The target is an AMP-binding enzyme family protein from Kangiella, possibly a single domain of it.

Target sequence: MNFPEIISQNVNDHQLELELLINPELDAFAGHFDQFPIIPGVVQISWALHFFSSLLANQSEASSTRQVSSIKTLKFQHVITPNSRVKLDLSFDDSKQMLAFRFYNSQHQYSSGKILLTHDESQS

Starting nanobody, numbered sequentially along the chain: EVQLVESGGGLVQPGRSLTLSCAASGFSSSNYIRGWYRQAPGKQRELVAAINDGTGFYADSVKGRFTISRDNAKNSIYLQMNSLRPEDTALYYCAALDRLFLRASYWGQGTQVTVSS

This is the structural model for those sequences.
């Protein structure tokens, strides 16, 4: 299991709001993290990119050719643990090619950041 | 320059307690998880305890016996080790783990804990 379960989703122009269940069987918990079950920051970023590509950017044909250029204002404030219910907000600024993400719920702010994407012409 | 300095190790009898300390300097970041690892002879280094935002996480082998805590004013973490057992014998390291990969970016020099009759 590579991705959390989507409990609900709301998609509009350039914005995606998800509610996720962090299933304990997620691959991100396997291995030497069994006694310290938290979601690594790179996994959180990969989830934001995955849901952007599959649920928000698939409205645009160019999304599958984007690559991460840089990540700005990256913050990790609280750890995500098994069985958490976590909201994910995605907002895409098409003029800047910047994906903003925030993982949170009513009790915690987990993480946030801005991912600058570039269009890779060599892969089209 | 980042430095992590452990202290408090020693030789103790089974069932006794020790407190380990780790003072950090040149380092103040919300993007790190502070923790304790240990390495017994011939074994790989393993995570013992970690602390994030006041919440402690523990290896199963130490849960209920060890307590991690943090003093932000002193930029220090502590490991209170109660009910020590011979299998707790190891070189104990403090570490600062990046949140991206959950890998230690900085290590202390280590402090020896020996639990023996």
């Amino acid at each position: 299991m590579n991705f959390p379960e989507i409990i609900s989703q709301n998609v509009n122009d350039h914005q995606l709001e998800l509610e996720l269940l962090i299933n304990p069987e997620l691959d991100a918990f396997a291995g030497h993290f069994d006694q310290f079950p938290i979601i690594p920051g790179v996994v959180q970023i990969s989830w934001a990119l995955h849901f952007f590509s599959s649920l928000l950017a698939n409205q645009s044909e160019a999304s599958s050719t984007r690559q991460v250029s840089s990540i700005k204002t990256l913050k990790f404030q609280h750890v995500i643990t098994p069985n958490s219910r976590v909201k994910l907000d995605l907002s895409f600024d098409d003029s800047k090619q910047m994906l903003a993400f925030r993982f949170y719920n009513s009790q915690h702010q987990y993480s946030s950041g801005k991912i600058l994407l570039t269009h890779d012409e060599s892969q089209s | 320059e980042v430095q992590l300095v452990e202290s408090g190790g020693g030789l103790v009898q089974p069932g006794r307690s020790l407190t380990l300390s780790c003072a950090a300097s040149g380092f103040s970041s919300s993007n790190y998880i502070r923790g304790w690892y240990r390495q017994a002879p011939g074994k790989q280094r393993e995570l013992v305890a970690a602390i994030n935002d006041g919440t402690g996480f523990y290896a199963d082998s130490v849960k209920g016996r060890f307590t991690i805590s943090r003093d932000n004013a002193k930029n220090s973490i502590y490991l209170q080790m109660n009910s020590l057992r011979p299998e707790d014998t190891a070189l104990y390291y403090c570490a600062a783990l990046d949140r991206l990969f959950l890998r230690a970016s900085y290590w202390g020099q280590g402090t020896q804990v020996t639990v023996s009759s």

All structures and outcomes here are computed from models of the binding interface, not measured.

Q: Is Phe57→Gly a gain, a loss or neutral for binding? In the binder's CDR2, Phe57 rests against target Phe36, Val79 and Thr81.

A: Neutral, by prediction, so the starting nanobody remains the working design. Glycine only grazes target Phe36, binder Leu47 loses its contact there, and binder Arg99 drops a hydrogen bond to target Phe76. The contacts don't explain why this is tolerated.

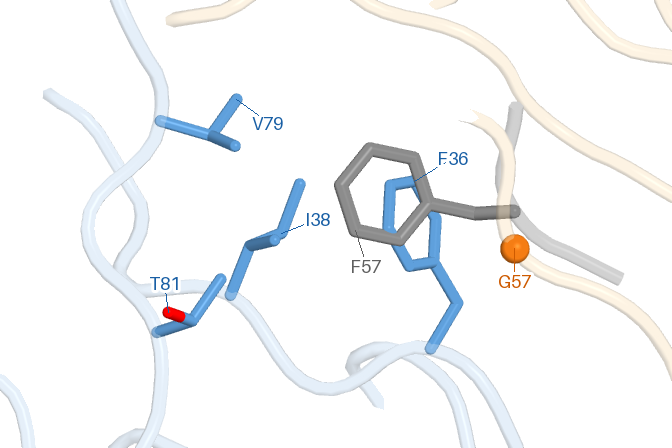
Phe57→Gly, with the old side chain in gray, the new residue in orange and target Phe36, Ile38, Val79 and Thr81 in blue. The close-ups each come from a single predicted structure, whose polar contacts are dashed; the text goes by what most predictions agree on, which may be fewer bonds.

Q: Does Leu100→Val make the nanobody bind better? This CDR3 leucine touches target Gly41, Val42 and Phe76, with backbone hydrogen bonds to the first two.

A: No, it is predicted to bind worse. Valine keeps the hydrogen bonds but packs against only Val42, probably because it is too short to fill the site.

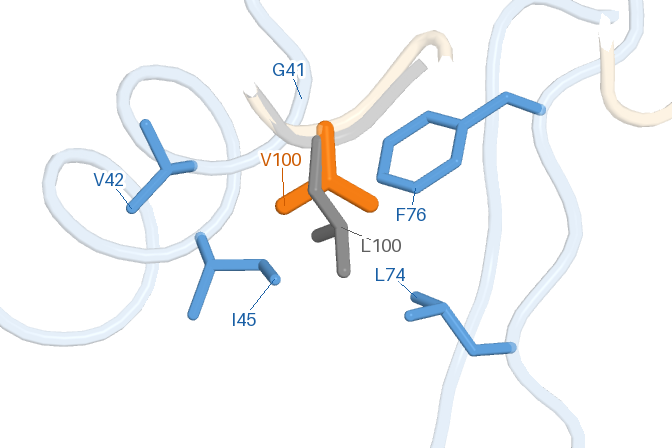
Leu100→Val beside target Gly41, Val42 and Phe76.

Q: Is Ile33→Val a gain, a loss or a wash? In CDR1, Ile33 just brushes target Ile38 and Val79.

A: A predicted loss. Valine settles against target Phe36 instead, and its shorter side chain may leave space unfilled near Ile38.

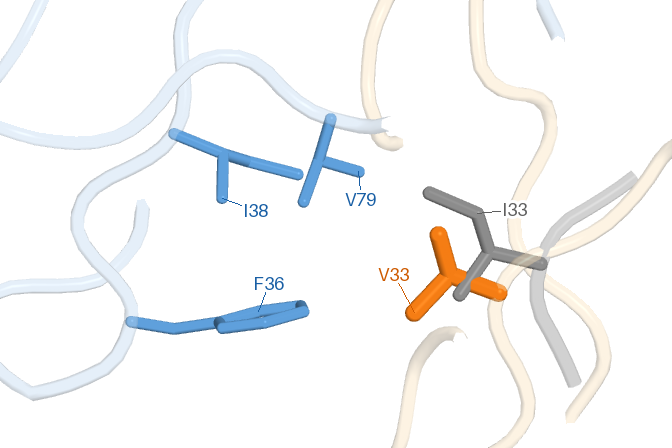
Ile33→Val near target Phe36, Ile38 and Val79.

Q: Does binding drop with Leu100→Phe, which replaces the binder leucine lying against target Gly41, Val42 and Phe76?

A: No, predicted binding holds steady. The ring keeps leucine's contacts and adds target Ile45 and Leu74. However, binder Phe57 leaves target Val79, and binder Arg99 loses its hydrogen bond to target Phe76, so the changes may cancel.

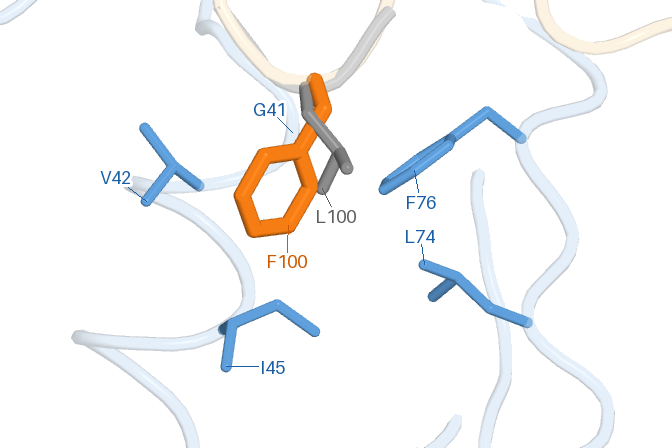
Leu100→Phe among target Gly41, Val42, Ile45, Leu74 and Phe76.

Q: What is the binding outcome of Ser30→Asp? This CDR1 serine makes only glancing contact with target Phe76.

A: No meaningful shift is predicted. Aspartate finds no lasting partner on the target, and its charge can probably stay in water.

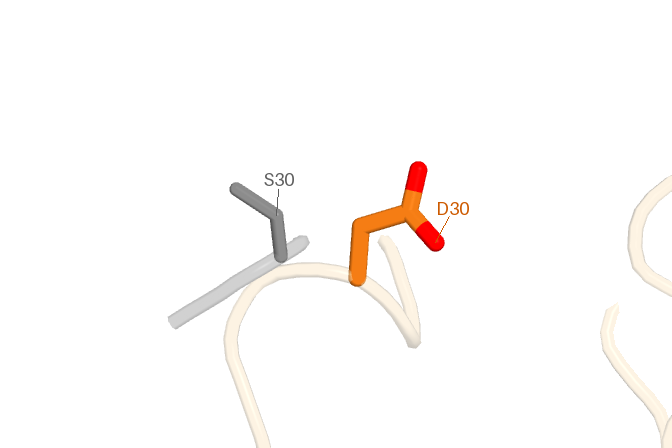
Ser30→Asp, with no target residue near enough to draw.

Q: Imagine a variant differing from the working design only by Leu102→Ile. This CDR3 leucine sits against target Phe33, Ile38 and Pro40. How would affinity compare?

A: Predicted affinity is roughly unchanged. Isoleucine meets the same residues, suggesting that this nonpolar patch accepts either branching pattern at this size.

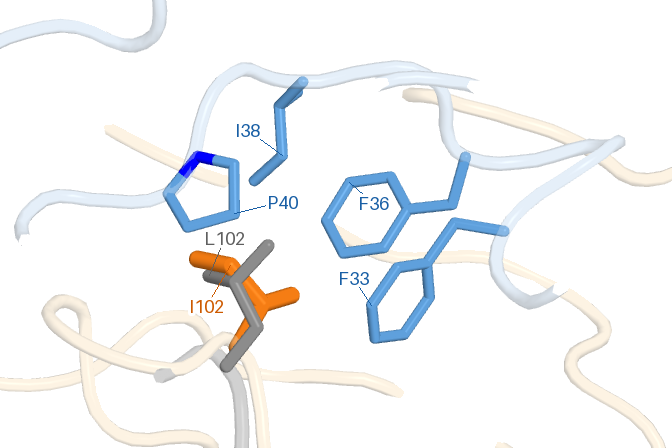
Leu102→Ile beside target Phe33, Ile38 and Pro40.

Q: Would you label Ile33→Glu a gain, a loss or neutral? The binder's isoleucine lightly touches target Ile38 and Val79.

A: A large predicted loss. The variant cannot be placed reliably on the target, so its contacts are unknown. A likely cause is the cost of burying a charge among nonpolar side chains.

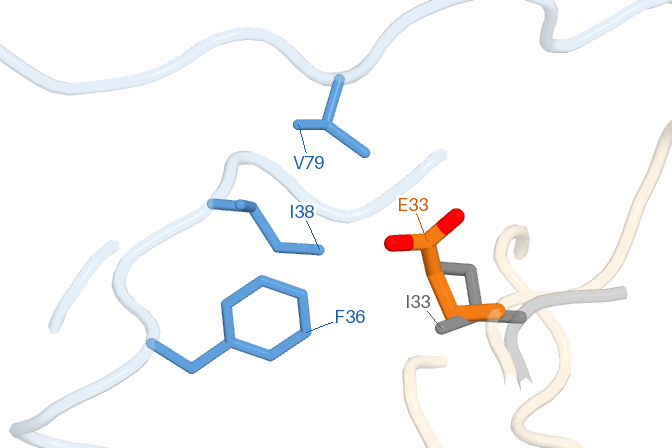
Ile33→Glu with target Phe36, Ile38 and Val79.

Q: Does Asn31→Trp improve binding? This CDR1 asparagine has no consistent target contact in the working design.

A: No, predicted binding stays about the same. Tryptophan reaches target Leu74, while binder Asn52 and Arg99 gain hydrogen bonds to the backbone of target Gln77. Why these additions bring no benefit is unclear.

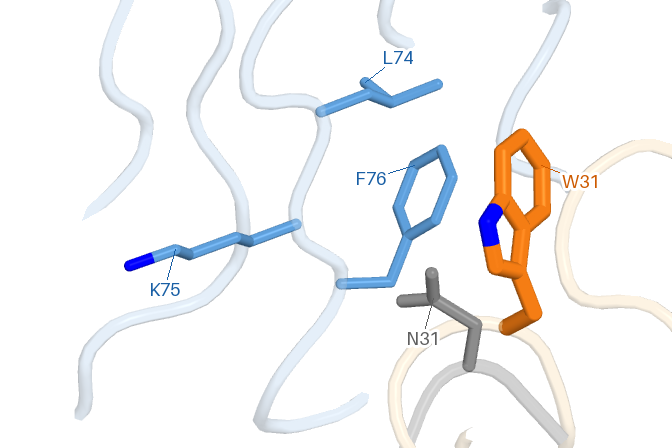
Asn31→Trp near target Leu74, Lys75 and Phe76.

Q: Gain, loss or wash for Leu100→Asp? The binder's leucine nestles against target Gly41, Val42 and Phe76.

A: A large predicted loss, with no dependable model of the bound state. Aspartate is shorter and charged, probably a poor match for a site lined by valine and phenylalanine.

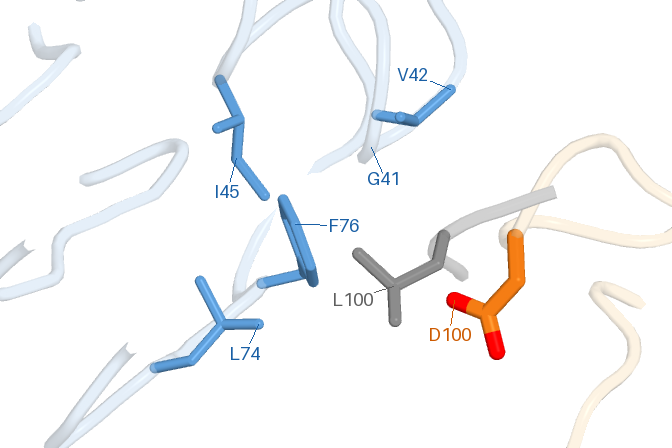
Leu100→Asp with target Gly41, Val42 and Phe76.

Q: Does binding fall with Phe57→Ile? The binder's ring spans target Phe36, Val79 and Thr81.

A: Yes, predicted binding drops. Isoleucine retains only the Phe36 contact. Lost packing cannot be the whole explanation, since glycine is tolerated in this same design. The branched side chain may fit awkwardly.

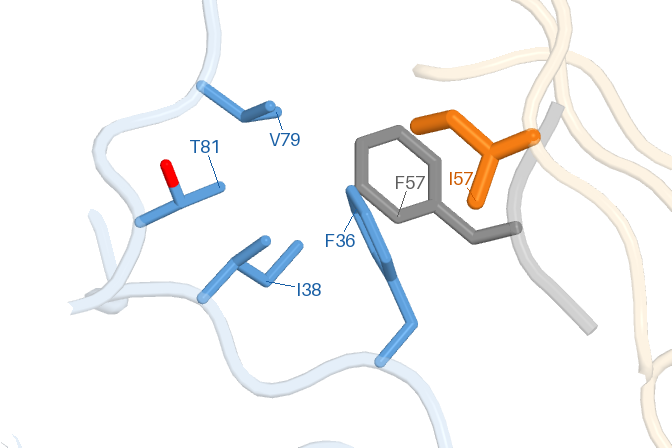
Phe57→Ile beside target Phe36, Val79 and Thr81.

Q: What happens to binding with Leu102→Phe, where the binder's leucine meets target Phe33, Ile38 and Pro40?

A: A predicted reduction. Phenylalanine keeps those partners and adds target Phe36, but its bulk may crowd a patch that accommodates leucine or isoleucine.

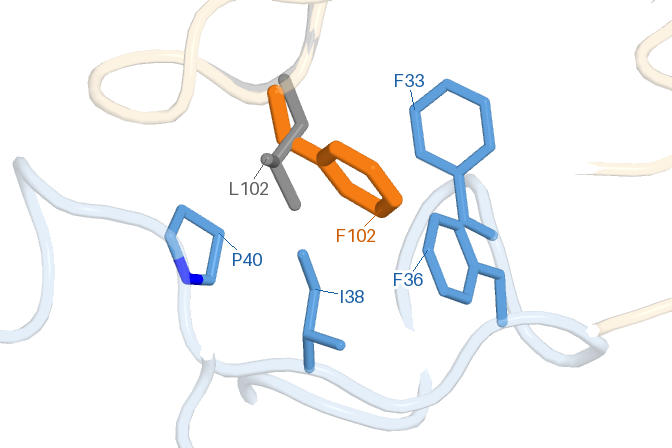
Leu102→Phe among target Phe33, Phe36, Ile38 and Pro40.

Q: Suppose the only substitution is Arg99→Ser. This CDR3 arginine leans on target Phe76 and hydrogen-bonds to the backbone of target Gly41 and Phe76. How would affinity compare?

A: Comparable affinity is predicted. Serine preserves the backbone bond to Gly41 and the packing against Phe76. Binder Asn31 gains hydrogen bonds to the backbone of target Leu74 and Phe76, and binder Leu102 reaches target His32, perhaps compensating for the missing arginine.

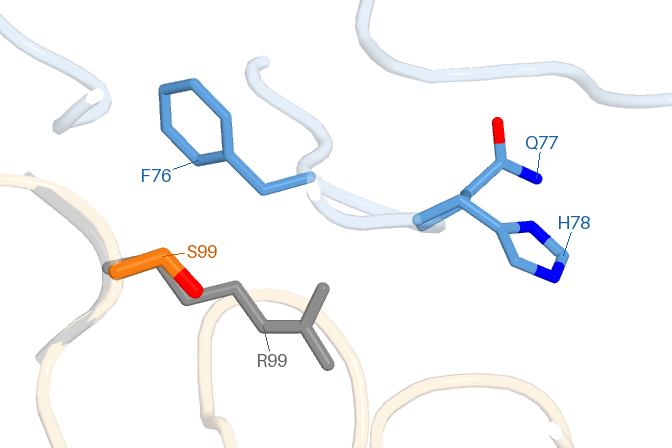
Arg99→Ser near target Phe76, Gln77 and His78.

Q: Does Ile33→Met count as a gain, a loss or neutral? The binder's isoleucine only skims target Ile38 and Val79.

A: A predicted gain, and this variant becomes the working design. Methionine packs against Ile38. Binder Asn52 also gains a hydrogen bond to the backbone of target Gln77, and binder Leu102 contacts target His32. A longer, flexible nonpolar chain probably supplies reach that valine lacks, without glutamate's charge.

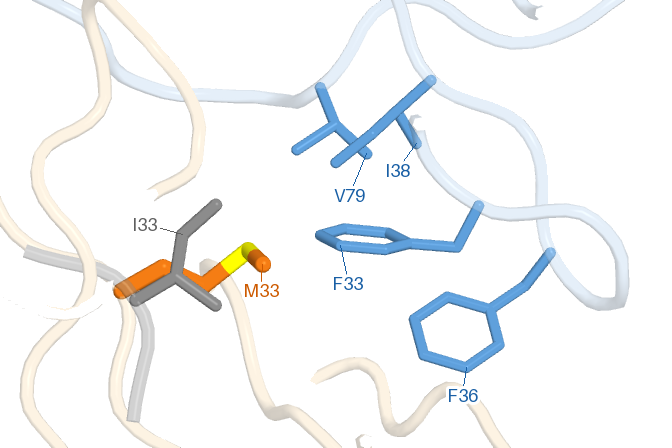
Ile33→Met among target Phe33, Phe36, Ile38 and Val79.

Q: Does Phe101→Tyr strengthen binding? This CDR3 ring lies against target Val42.

A: Yes, predicted binding goes up, and Tyr101 joins Met33 in the working design. Tyrosine keeps the Val42 contact, while binder Asp53 gains a hydrogen bond to target His78. The new hydroxyl has no evident target partner, so the benefit may be indirect.

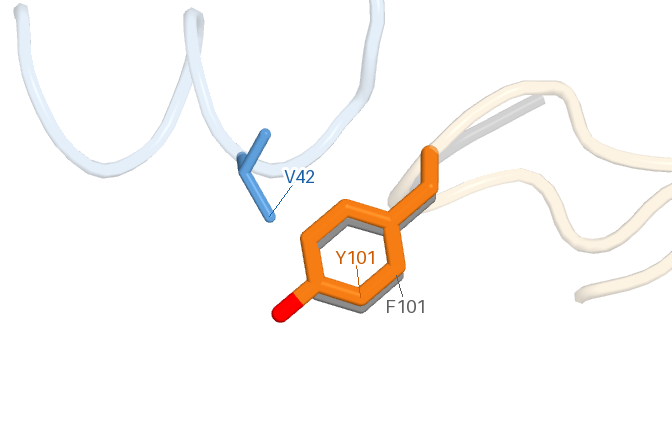
Phe101→Tyr beside target Val42.

Q: A quick check on Leu97→Ile, at a CDR3 leucine touching target Phe33: gain, loss or wash?

A: A predicted gain, so the working design takes on Ile97 too. Isoleucine still touches Phe33, while binder Leu102 loses contact with target His32. These contacts don't account for the improvement.

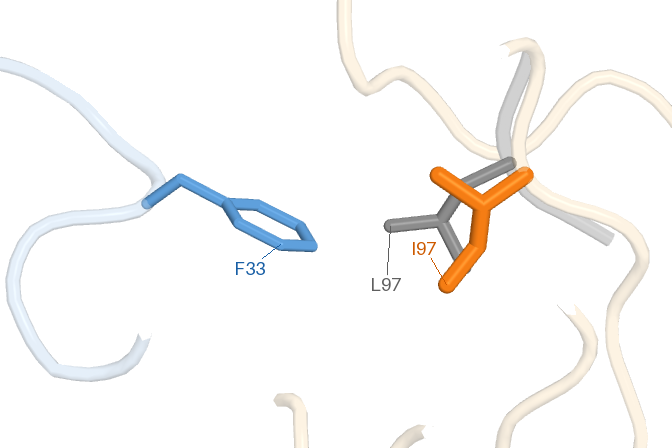
Leu97→Ile beside target Phe33.

Q: Does binding drop with Phe57→Gly in the current working design? The binder's ring now contacts target Phe36, Ile38 and Val79.

A: Yes, predicted binding drops sharply, so Phe57 stays. Glycine hardly reaches target Phe36, and binder Leu47 loses its contact there. Binder Asn31 and Asn52 lose hydrogen bonds to target Leu74 and Gln77, respectively. New contacts from binder Met33 to target Phe36 and binder Arg99 to target Phe76 apparently cannot compensate. The same substitution is neutral in the starting nanobody, suggesting that the revised interface depends more on this ring.

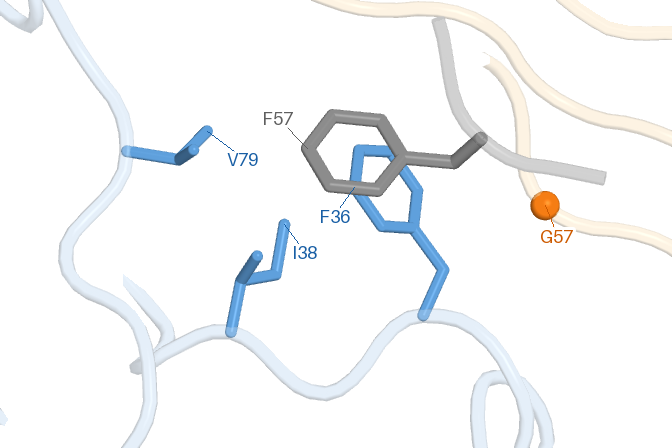
Phe57→Gly near target Phe36, Ile38 and Val79.

The best design combines Ile33→Met, Leu97→Ile and Phe101→Tyr. It is predicted to bind far better than the starting nanobody, with a confidently modelled interface.

Final sequence: EVQLVESGGGLVQPGRSLTLSCAASGFSSSNYMRGWYRQAPGKQRELVAAINDGTGFYADSVKGRFTISRDNAKNSIYLQMNSLRPEDTALYYCAAIDRLYLRASYWGQGTQVTVSS

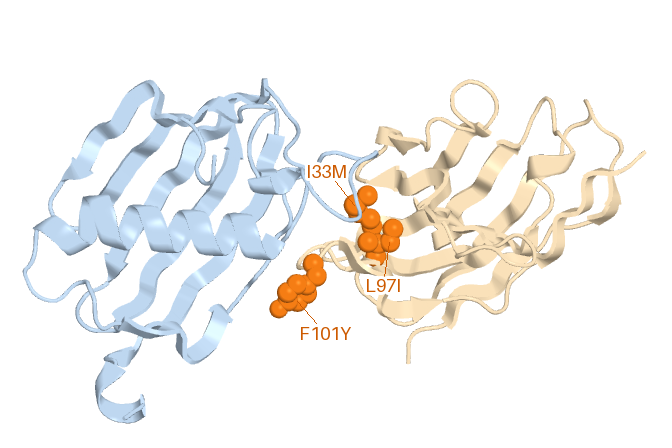
The final complex, with the target in pale blue, the binder in pale orange and the substituted side chains as orange spheres.

The predictions favor a binder that covers target Phe33, Phe36, Ile38, Pro40 and Val79 with well-fitted nonpolar side chains. On the binder, that means methionine at 33, phenylalanine at 57, isoleucine at 97, and leucine or isoleucine at 102. Around target Gly41, Val42 and Phe76, they favor backbone hydrogen bonds from binder positions 99 and 100, a large nonpolar residue such as leucine or phenylalanine at 100, and tyrosine at 101. Binder positions 30, 31 and 99 each tolerate the one substitution tried.

They disfavor negative charge or the shorter valine at binder positions 33 and 100, isoleucine at 57, and phenylalanine at 102. Extra contacts alone do not ensure better predicted binding, and a side chain that seems dispensable, as Phe57 does at first, needs checking again once other positions change.